Interviewer: The target is a GIY-YIG nuclease family protein from Streptomyces: MLVHNCNKNQGIYVFNDLTKPGHVYVGKTNDFNVRLAKHIQLGRLADKADAICVHVCGDDTELRITEHIFKDQFQKMGIKLSSGIEGYGRNLYNARKYAVQLELPFEK

The starting binder is a nanobody, numbered sequentially: QVQLVESGGGLVQAGGSLRLSCAASGFTIIDNTMAWYRQAPGKEREWVAAIRVRRGTPKYADSVKGRFTISRDNAKNTVYLQMNSLKPEDTAVYYCYVNRGREYWGQGTQVTVSA

The predicted pose of the binder on its target:
């Protein structure tokens, strides 16, 4: 029998990053409450209710894959991300090269 | 010590096939989801396929569905990616991946598909 991690506090979260206007933050976590509180402390997020949280039932590999899928979908929509698919700043130069100036779905 | 070693890459003409292998050591793959990613020059890594190893349940990115097949051999502690009907846009370095509390990536194997 495959043992799923069905932790309802784990998944993908998305919010408009207050420290990078026009950018969306996409992240994964095993605990939404802990991770969103950290982002509030860092000034990226004003309130947990401003984030969209999507629960993911699966192990850490599946969580990482789901995070990638969300980031890829947002980039295809022309949404600028606060971090690249592989992490903070690493591919930011390349992301800027392909960015399209479109209104972000959460900023209108 | 967890290690992932990819092999089987190479140069192939469009429409051709390749089979990639990912030999895992330092853990048994049976309790894990294993995945393949790829990275083309100037692009970020993108997810290709995953398998829940115990039951052999596969999942695929839309761009490879129907052409690629992920599988495993538990006795060899190895995951495979059978790539059929290859296209030039499949040209990339292919990476094996697992997350076991921290991320583990292989060194990658180059796949080049000529027109």
């Amino acid at each position: 029998m495959l043992v799923h991690n069905c932790n309802k506090n784990q998944g993908i979260y998305v919010f408009n990053d207050l420290t990078k206007p026009g950018h969306v933050y996409v992240g994964k976590t095993n605990d939404f409450n802990v991770r969103l509180a950290k982002h509030i402390q860092l000034g990226r997020l004003a309130d947990k209710a401003d984030a969209i949280c999507v629960h993911v039932c699966g192990d850490d590999t599946e969580l990482r894959i789901t995070e990638h899928i969300f980031k890829d979908q947002f980039q295809k929509m022309g949404i600028k991300l606060s971090s690249g698919i592989e992490g903070y700043g690493r591919n930011l130069y390349n992301a800027r090269k392909y960015a399209v100036q479109l209104e972000l779905p959460f900023e209108k | 010590q967890v290690q992932l070693v990819e092999s089987g890459g190479g140069l192939v003409q469009a429409g051709g096939s390749l089979r990639l292998s990912c030999a895992a050591s330092g853990f048994t793959i049976i309790d894990n989801t294993m995945a393949w990613y790829r990275q083309a020059p100037g692009k970020e890594r993108e997810w290709v396929a995953a398998i829940r190893v115990r039951r052999g349940t596969p999942k695929y990115a839309d761009s490879v569905k129907g052409r690629f097949t992920i599988s495993r051999d538990n006795a060899k502690n190895t995951v495979y990616l059978q790539m059929n009907s290859l296209k030039p846009e499949d040209t990339a370095v292919y990476y094996c991946y697992v997350n076991r509390g921290r991320e583990y990536w292989g060194q990658g194997t180059q796949v080049t598909v000529s027109a």

Designer: Every structure and binding outcome here is computed rather than measured.

Interviewer: The first design makes the binder substitutions Arg55Ser and Asn99Gly. Arg55 grazes target Met1, while Asn99 rests against target Asp60 and Thr61. Would I regret ordering it?

Designer: No, predicted binding improves greatly, and it becomes the template for further substitutions. Ser55 has no stable contact. Gly99 gives up the packing but keeps a backbone hydrogen bond to target Thr61, and binder Glu103 gains packing against target Arg64. Glycine may let the CDR3 loop settle better, though either substitution could be responsible.

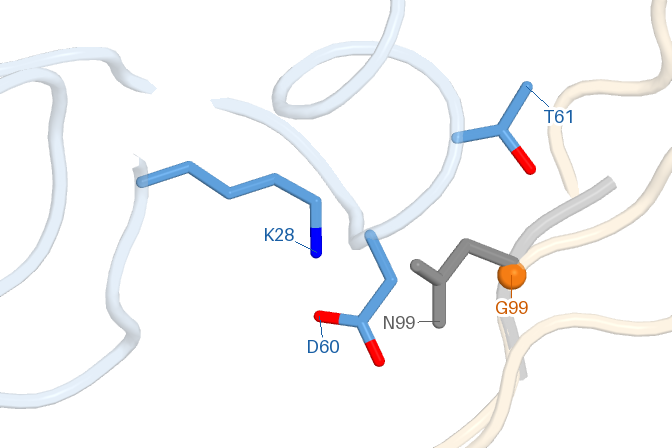
Asn99Gly, with the old side chain gray, the new residue orange, and target Lys28, Asp60 and Thr61 blue. In every panel, a dashed line is a polar contact in that particular model; the text goes by what most predictions agree on, which may be fewer bonds.

Interviewer: Do Arg52Asp and Arg100Leu compromise binding? Arg52 forms a salt bridge with target Glu62, and Arg100 brushes target Asp60.

Designer: Yes, severely, in the prediction. No reliable pose emerges, and the template stays. Removing two positive charges near acidic residues, while adding a negative one, plausibly creates repulsion.

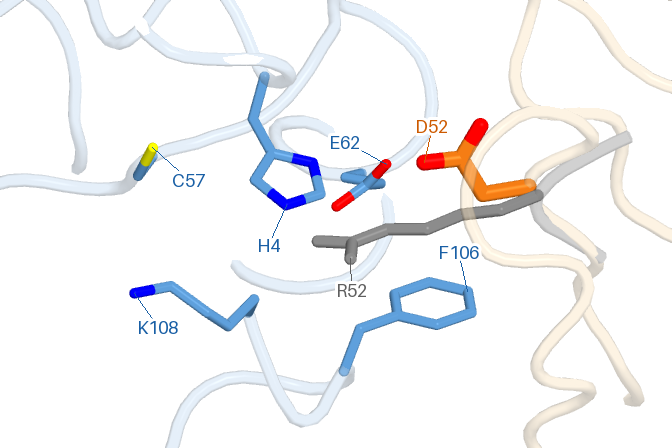
Arg52Asp overlaid near target Glu62, Phe106 and Lys108.

Interviewer: Do Arg52Asn and Thr57Glu strengthen binding? Arg52 has that same salt bridge, while Thr57 has no lasting contact.

Designer: Yes, stronger binding is predicted, and both join the template. Neither new residue holds a contact, but binder Tyr37 gains packing against target His68. The salt bridge appears dispensable, though the contacts don't clearly explain the improvement.

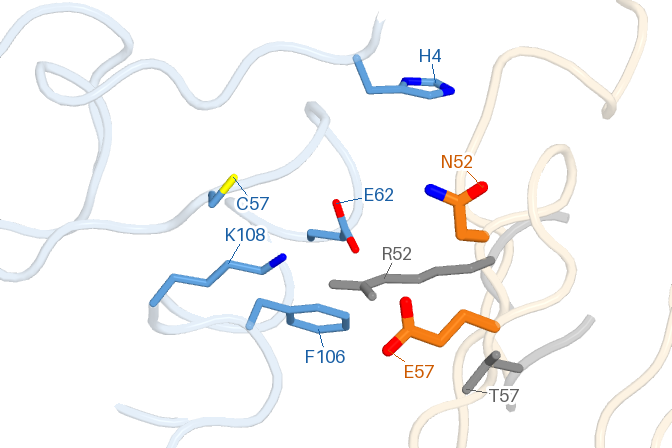
Arg52Asn and Thr57Glu with target Glu62, Phe106 and Lys108.

Interviewer: Any penalty from Tyr97Ile and Arg102Thr? Tyr97 lies against target Thr61, Arg64 and His68, and Arg102 skims target Asp60 and Arg64.

Designer: Yes, a large predicted penalty. Ile97 only grazes target Thr61, Thr102 remains peripheral, and the binder shifts. Binder Ala35 replaces Tyr37 against target Ile65, and binder Glu103 loses its hydrogen bond to target His68. Isoleucine probably cannot cover the helix as a broad ring does.

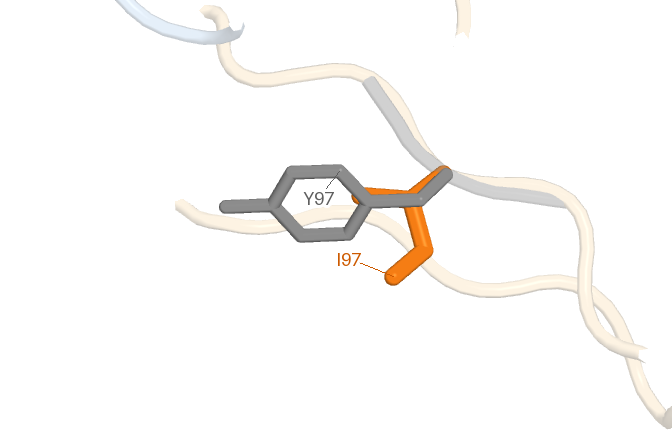
Tyr97Ile, with no target residue near enough to draw.

Interviewer: Would I regret ordering Tyr97Asn with Gly101Lys? Tyr97 covers that helix, and Gly101 makes backbone hydrogen bonds to target Asp60 and Arg64.

Designer: Probably; modelled binding gets much worse, with no dependable pose. Asparagine lacks the ring's surface, and lysine may crowd the loop.

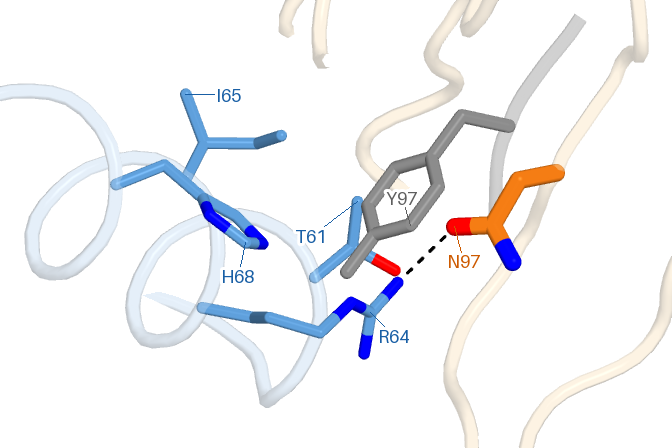
Tyr97Asn with target Thr61, Arg64, Ile65 and His68.

Interviewer: Do Thr33Val and Gly101Ser compromise binding? Thr33 hydrogen-bonds to target Asp59 and Thr61 and nestles against Thr61 and Glu62. Gly101 supplies those backbone bonds.

Designer: Yes, predicted binding falls sharply, and the binder's placement is uncertain. Valine has threonine's shape without its hydroxyl, while serine restricts the backbone more than glycine. Either could matter.

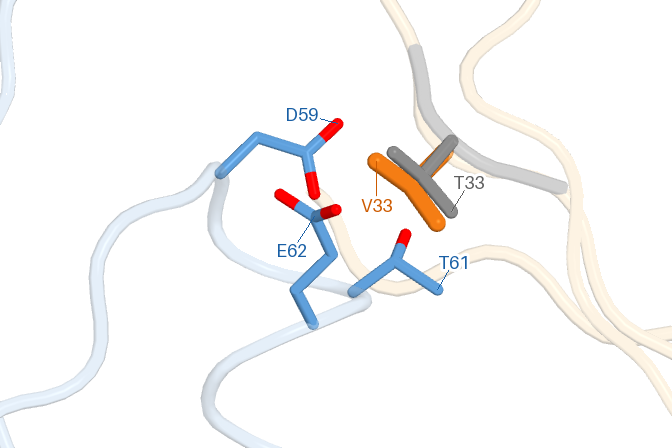
Thr33Val overlaid near target Asp59, Thr61 and Glu62.

Interviewer: Does Thr33Val with Gly99Arg bring stronger binding? Both old residues have backbone hydrogen bonds to target Thr61.

Designer: No, computed binding weakens greatly, without a convincing pose. Besides the lost hydroxyl, arginine may be too bulky so close to the helix.

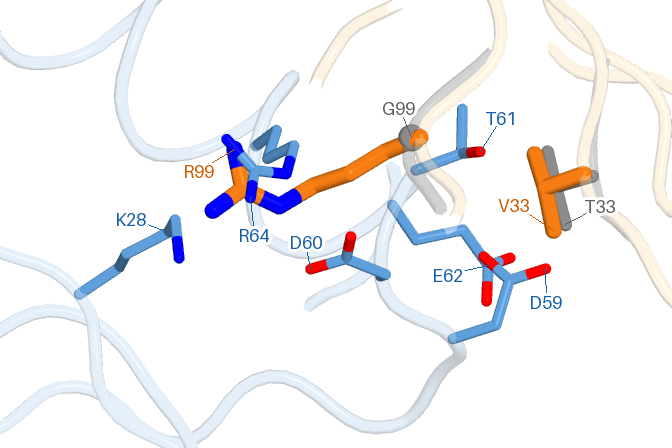
Gly99Arg and Thr33Val overlaid near target Asp59, Asp60 and Thr61.

Interviewer: Any penalty from Tyr97Glu and Val98Ser? Tyr97 spans target Thr61, Arg64 and His68, whereas Val98 just reaches Thr61.

Designer: Yes, a heavy one is predicted, and no pose is trustworthy. Glutamate probably cannot replace aromatic packing, even near target Arg64, and serine may loosen the loop's base.

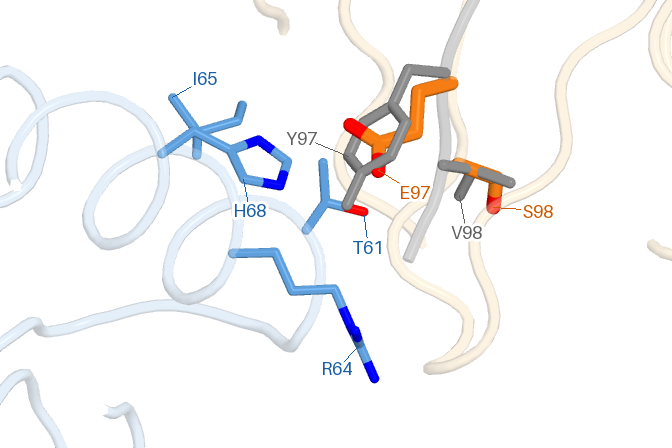
Tyr97Glu and Val98Ser overlaid near target Thr61, Arg64 and His68.

Interviewer: Would I regret Gly99Asn with Glu103Phe? Gly99 bonds to target Thr61, while Glu103 leans on target Arg64 and hydrogen-bonds to His68.

Designer: Probably; expected binding is far worse, with the pose unresolved. Phenylalanine cannot keep glutamate's polar interactions, and restoring Asn99 may undo an earlier gain.

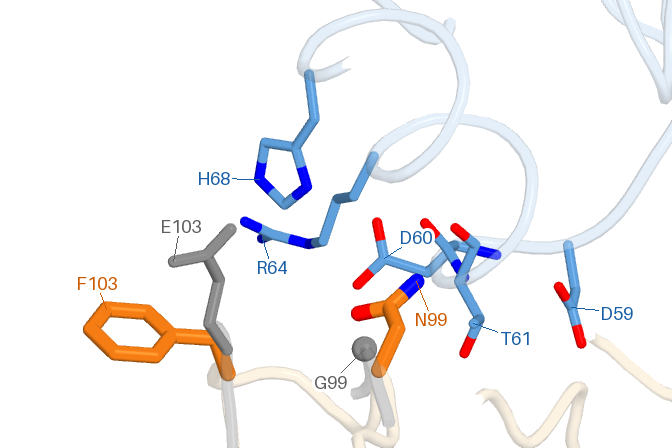
Gly99Asn and Glu103Phe overlaid near target Thr61, Arg64 and His68.

Interviewer: Do Ala35Trp and Gly99Trp compromise binding? Ala35 lightly contacts target Thr61 and Ile65, and Gly99 has its backbone bond.

Designer: Yes, drastically, according to the prediction, which offers no reliable placement. Two bulky rings replacing tiny residues probably overfill the interface.

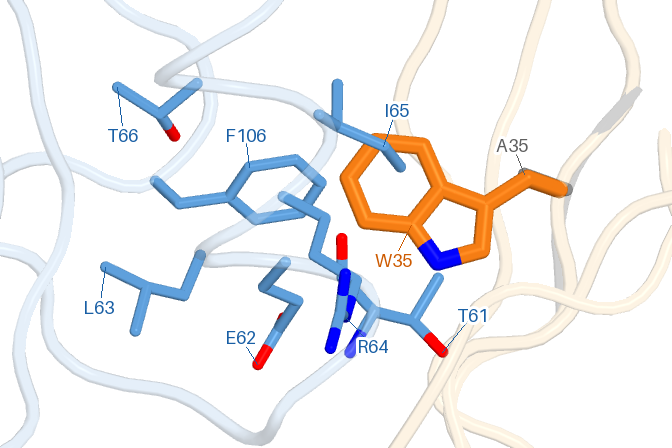
Ala35Trp overlaid near target Thr61, Glu62 and Ile65.

Interviewer: Do Arg102Met and Glu103Arg strengthen binding? Arg102 brushes target Asp60 and Arg64, and Glu103 engages target Arg64 and His68.

Designer: No, predicted binding is much weaker, with no clear pose. The charge reversal at 103 may repel target Arg64, though methionine's effect can't be separated.

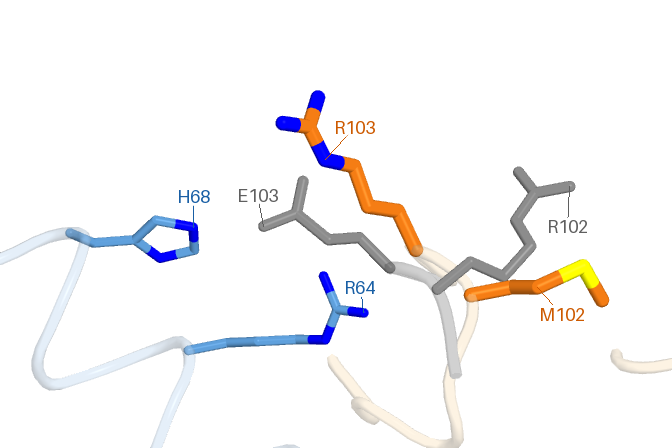
Glu103Arg and Arg102Met overlaid near target Arg64 and His68.

Interviewer: Any penalty from Arg54Met and Tyr97Val? Arg54 has no persistent contact, while Tyr97 sits on the target helix.

Designer: Yes, a large computed penalty, and the pose is uncertain. I suspect valine is too small to replace the ring.

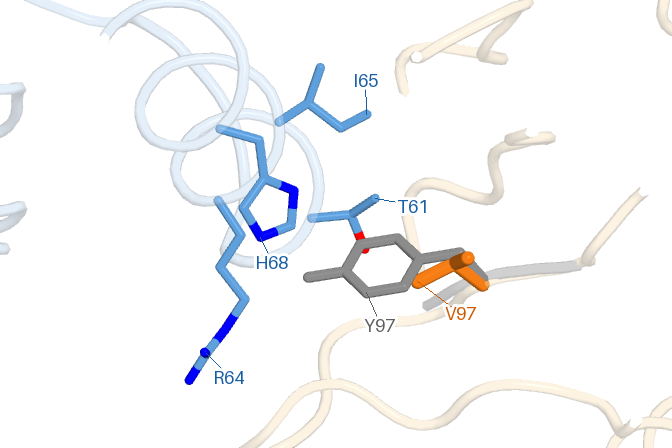
Tyr97Val overlaid near target Thr61, Arg64, Ile65 and His68.

Interviewer: Would I regret ordering Glu57Thr with Tyr97Phe? Glu57 has no stable contact, and Tyr97 meets target Thr61, Arg64 and His68.

Designer: No, predicted binding improves, making this the template. Thr57, the original residue, stays uninvolved. Phe97 keeps those three contacts and adds target Ile65, while binder Glu103 gains a salt bridge to target Arg64. A ring without the hydroxyl may better suit this partly hydrophobic patch, although the reversion could contribute.

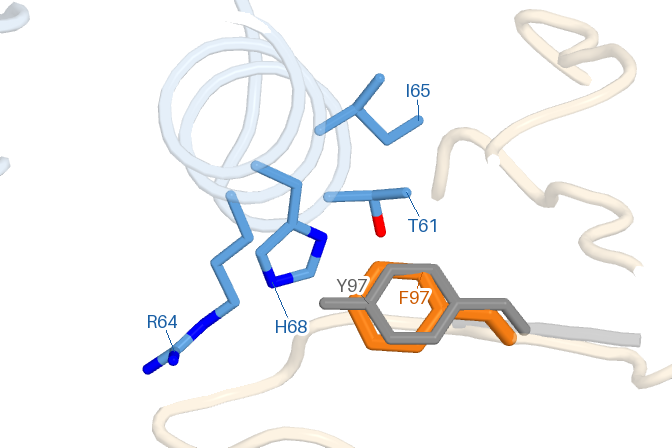
Tyr97Phe with target Thr61, Arg64, Ile65 and His68.

Interviewer: Do Thr33Val and Glu103Asp compromise binding? Thr33's side chain now hydrogen-bonds to target Asp59 and Glu62, and Glu103 holds target Arg64 and His68.

Designer: Yes, modelled binding suffers greatly, leaving no credible pose. Valine cannot make those side-chain bonds, and aspartate keeps the charge but may lack the reach.

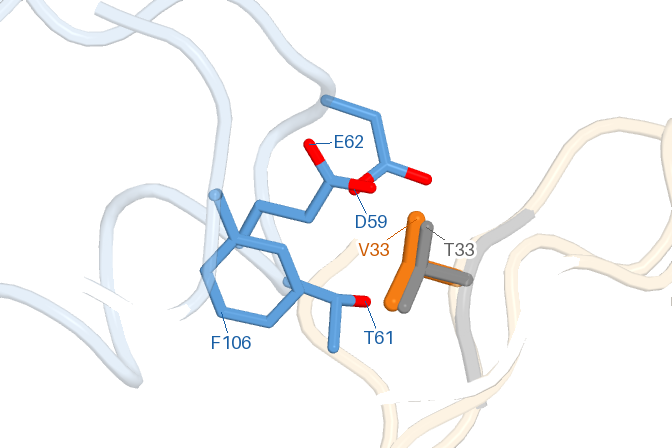
Thr33Val overlaid near target Asp59, Thr61, Glu62 and Phe106.

Interviewer: Do Arg54Lys and Gly101Ser bring stronger binding? Arg54 lacks a steady partner, while Gly101 has backbone bonds to target Asp60 and Arg64.

Designer: No, predicted binding weakens, so the template stays. Lys54 finds no partner either, and Ser101 keeps only the bond to target Arg64. Binder Arg100 switches its backbone bond from target Asp60 to Arg64, and binder Glu103 loses its salt bridge. Serine probably reshapes the loop. This milder loss also suggests that Thr33Val contributes to the larger one when paired with Gly101Ser, though the templates differ.

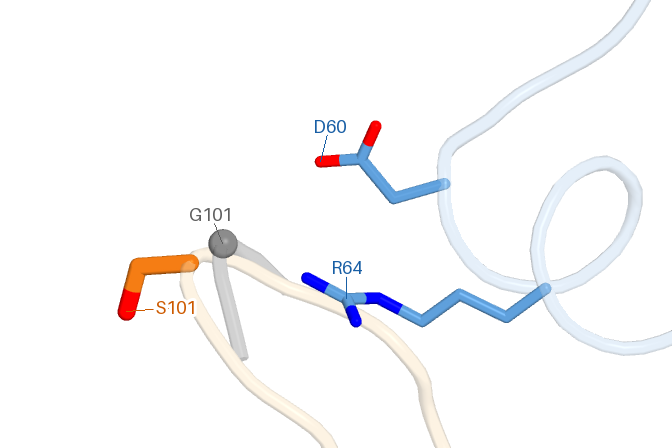
Gly101Ser with target Asp60 and Arg64.

Interviewer: Any penalty from Thr33Val and Gly101Val? Thr33 bonds to target Asp59, Thr61 and Glu62, and Gly101 to target Asp60 and Arg64.

Designer: Yes, a steep predicted penalty, with no settled pose. Losing the hydroxyl and forcing a branched residue into the loop could both hurt.

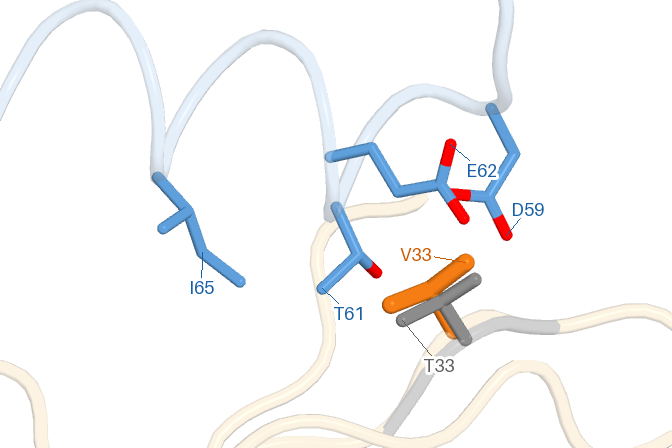
Thr33Val overlaid near target Asp59, Thr61, Glu62 and Ile65.

Interviewer: Which design comes out best overall?

Designer: The one carrying Arg52Asn, Arg55Ser, Tyr97Phe and Asn99Gly, predicted to bind far better than the start: QVQLVESGGGLVQAGGSLRLSCAASGFTIIDNTMAWYRQAPGKEREWVAAINVRSGTPKYADSVKGRFTISRDNAKNTVYLQMNSLKPEDTAVYYCFVGRGREYWGQGTQVTVSA

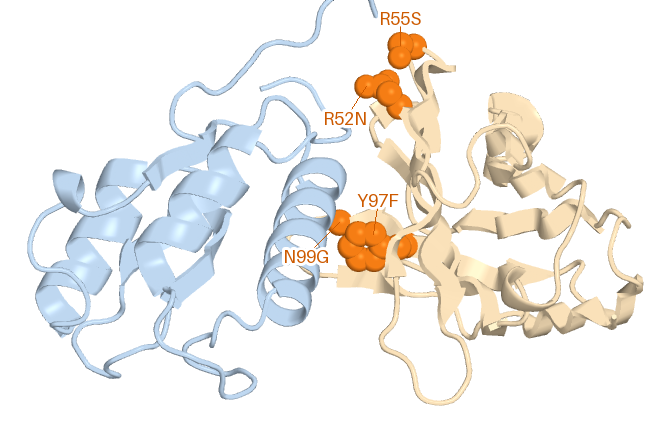
The final complex, with the target pale blue, the binder pale orange, and side chains that differ from the start as orange spheres.

Interviewer: What does this target want from a binder?

Designer: The predictions favor aromatic cover for the target helix from Asp60 to Ile69. Binder Phe97 lies across it, supported by framework Tyr37, Trp47 and Trp105, while binder Ala50 and Lys59 meet target Phe106.

Around that core, they favor threonine at binder position 33, offering a hydroxyl to target Asp59 and Glu62, and glutamate at 103, reaching target Arg64 and His68. Glycines at binder positions 99 and 101 seem to let the loop approach closely enough for backbone hydrogen bonds. Neutral asparagine is sufficient at 52.

They disfavor losing the ring at 97, adding bulk at 35, 99 or 101, using valine at 33, replacing glutamate at 103, and placing an acid at 52. Because the substitutions all come in pairs, each preference remains an inference.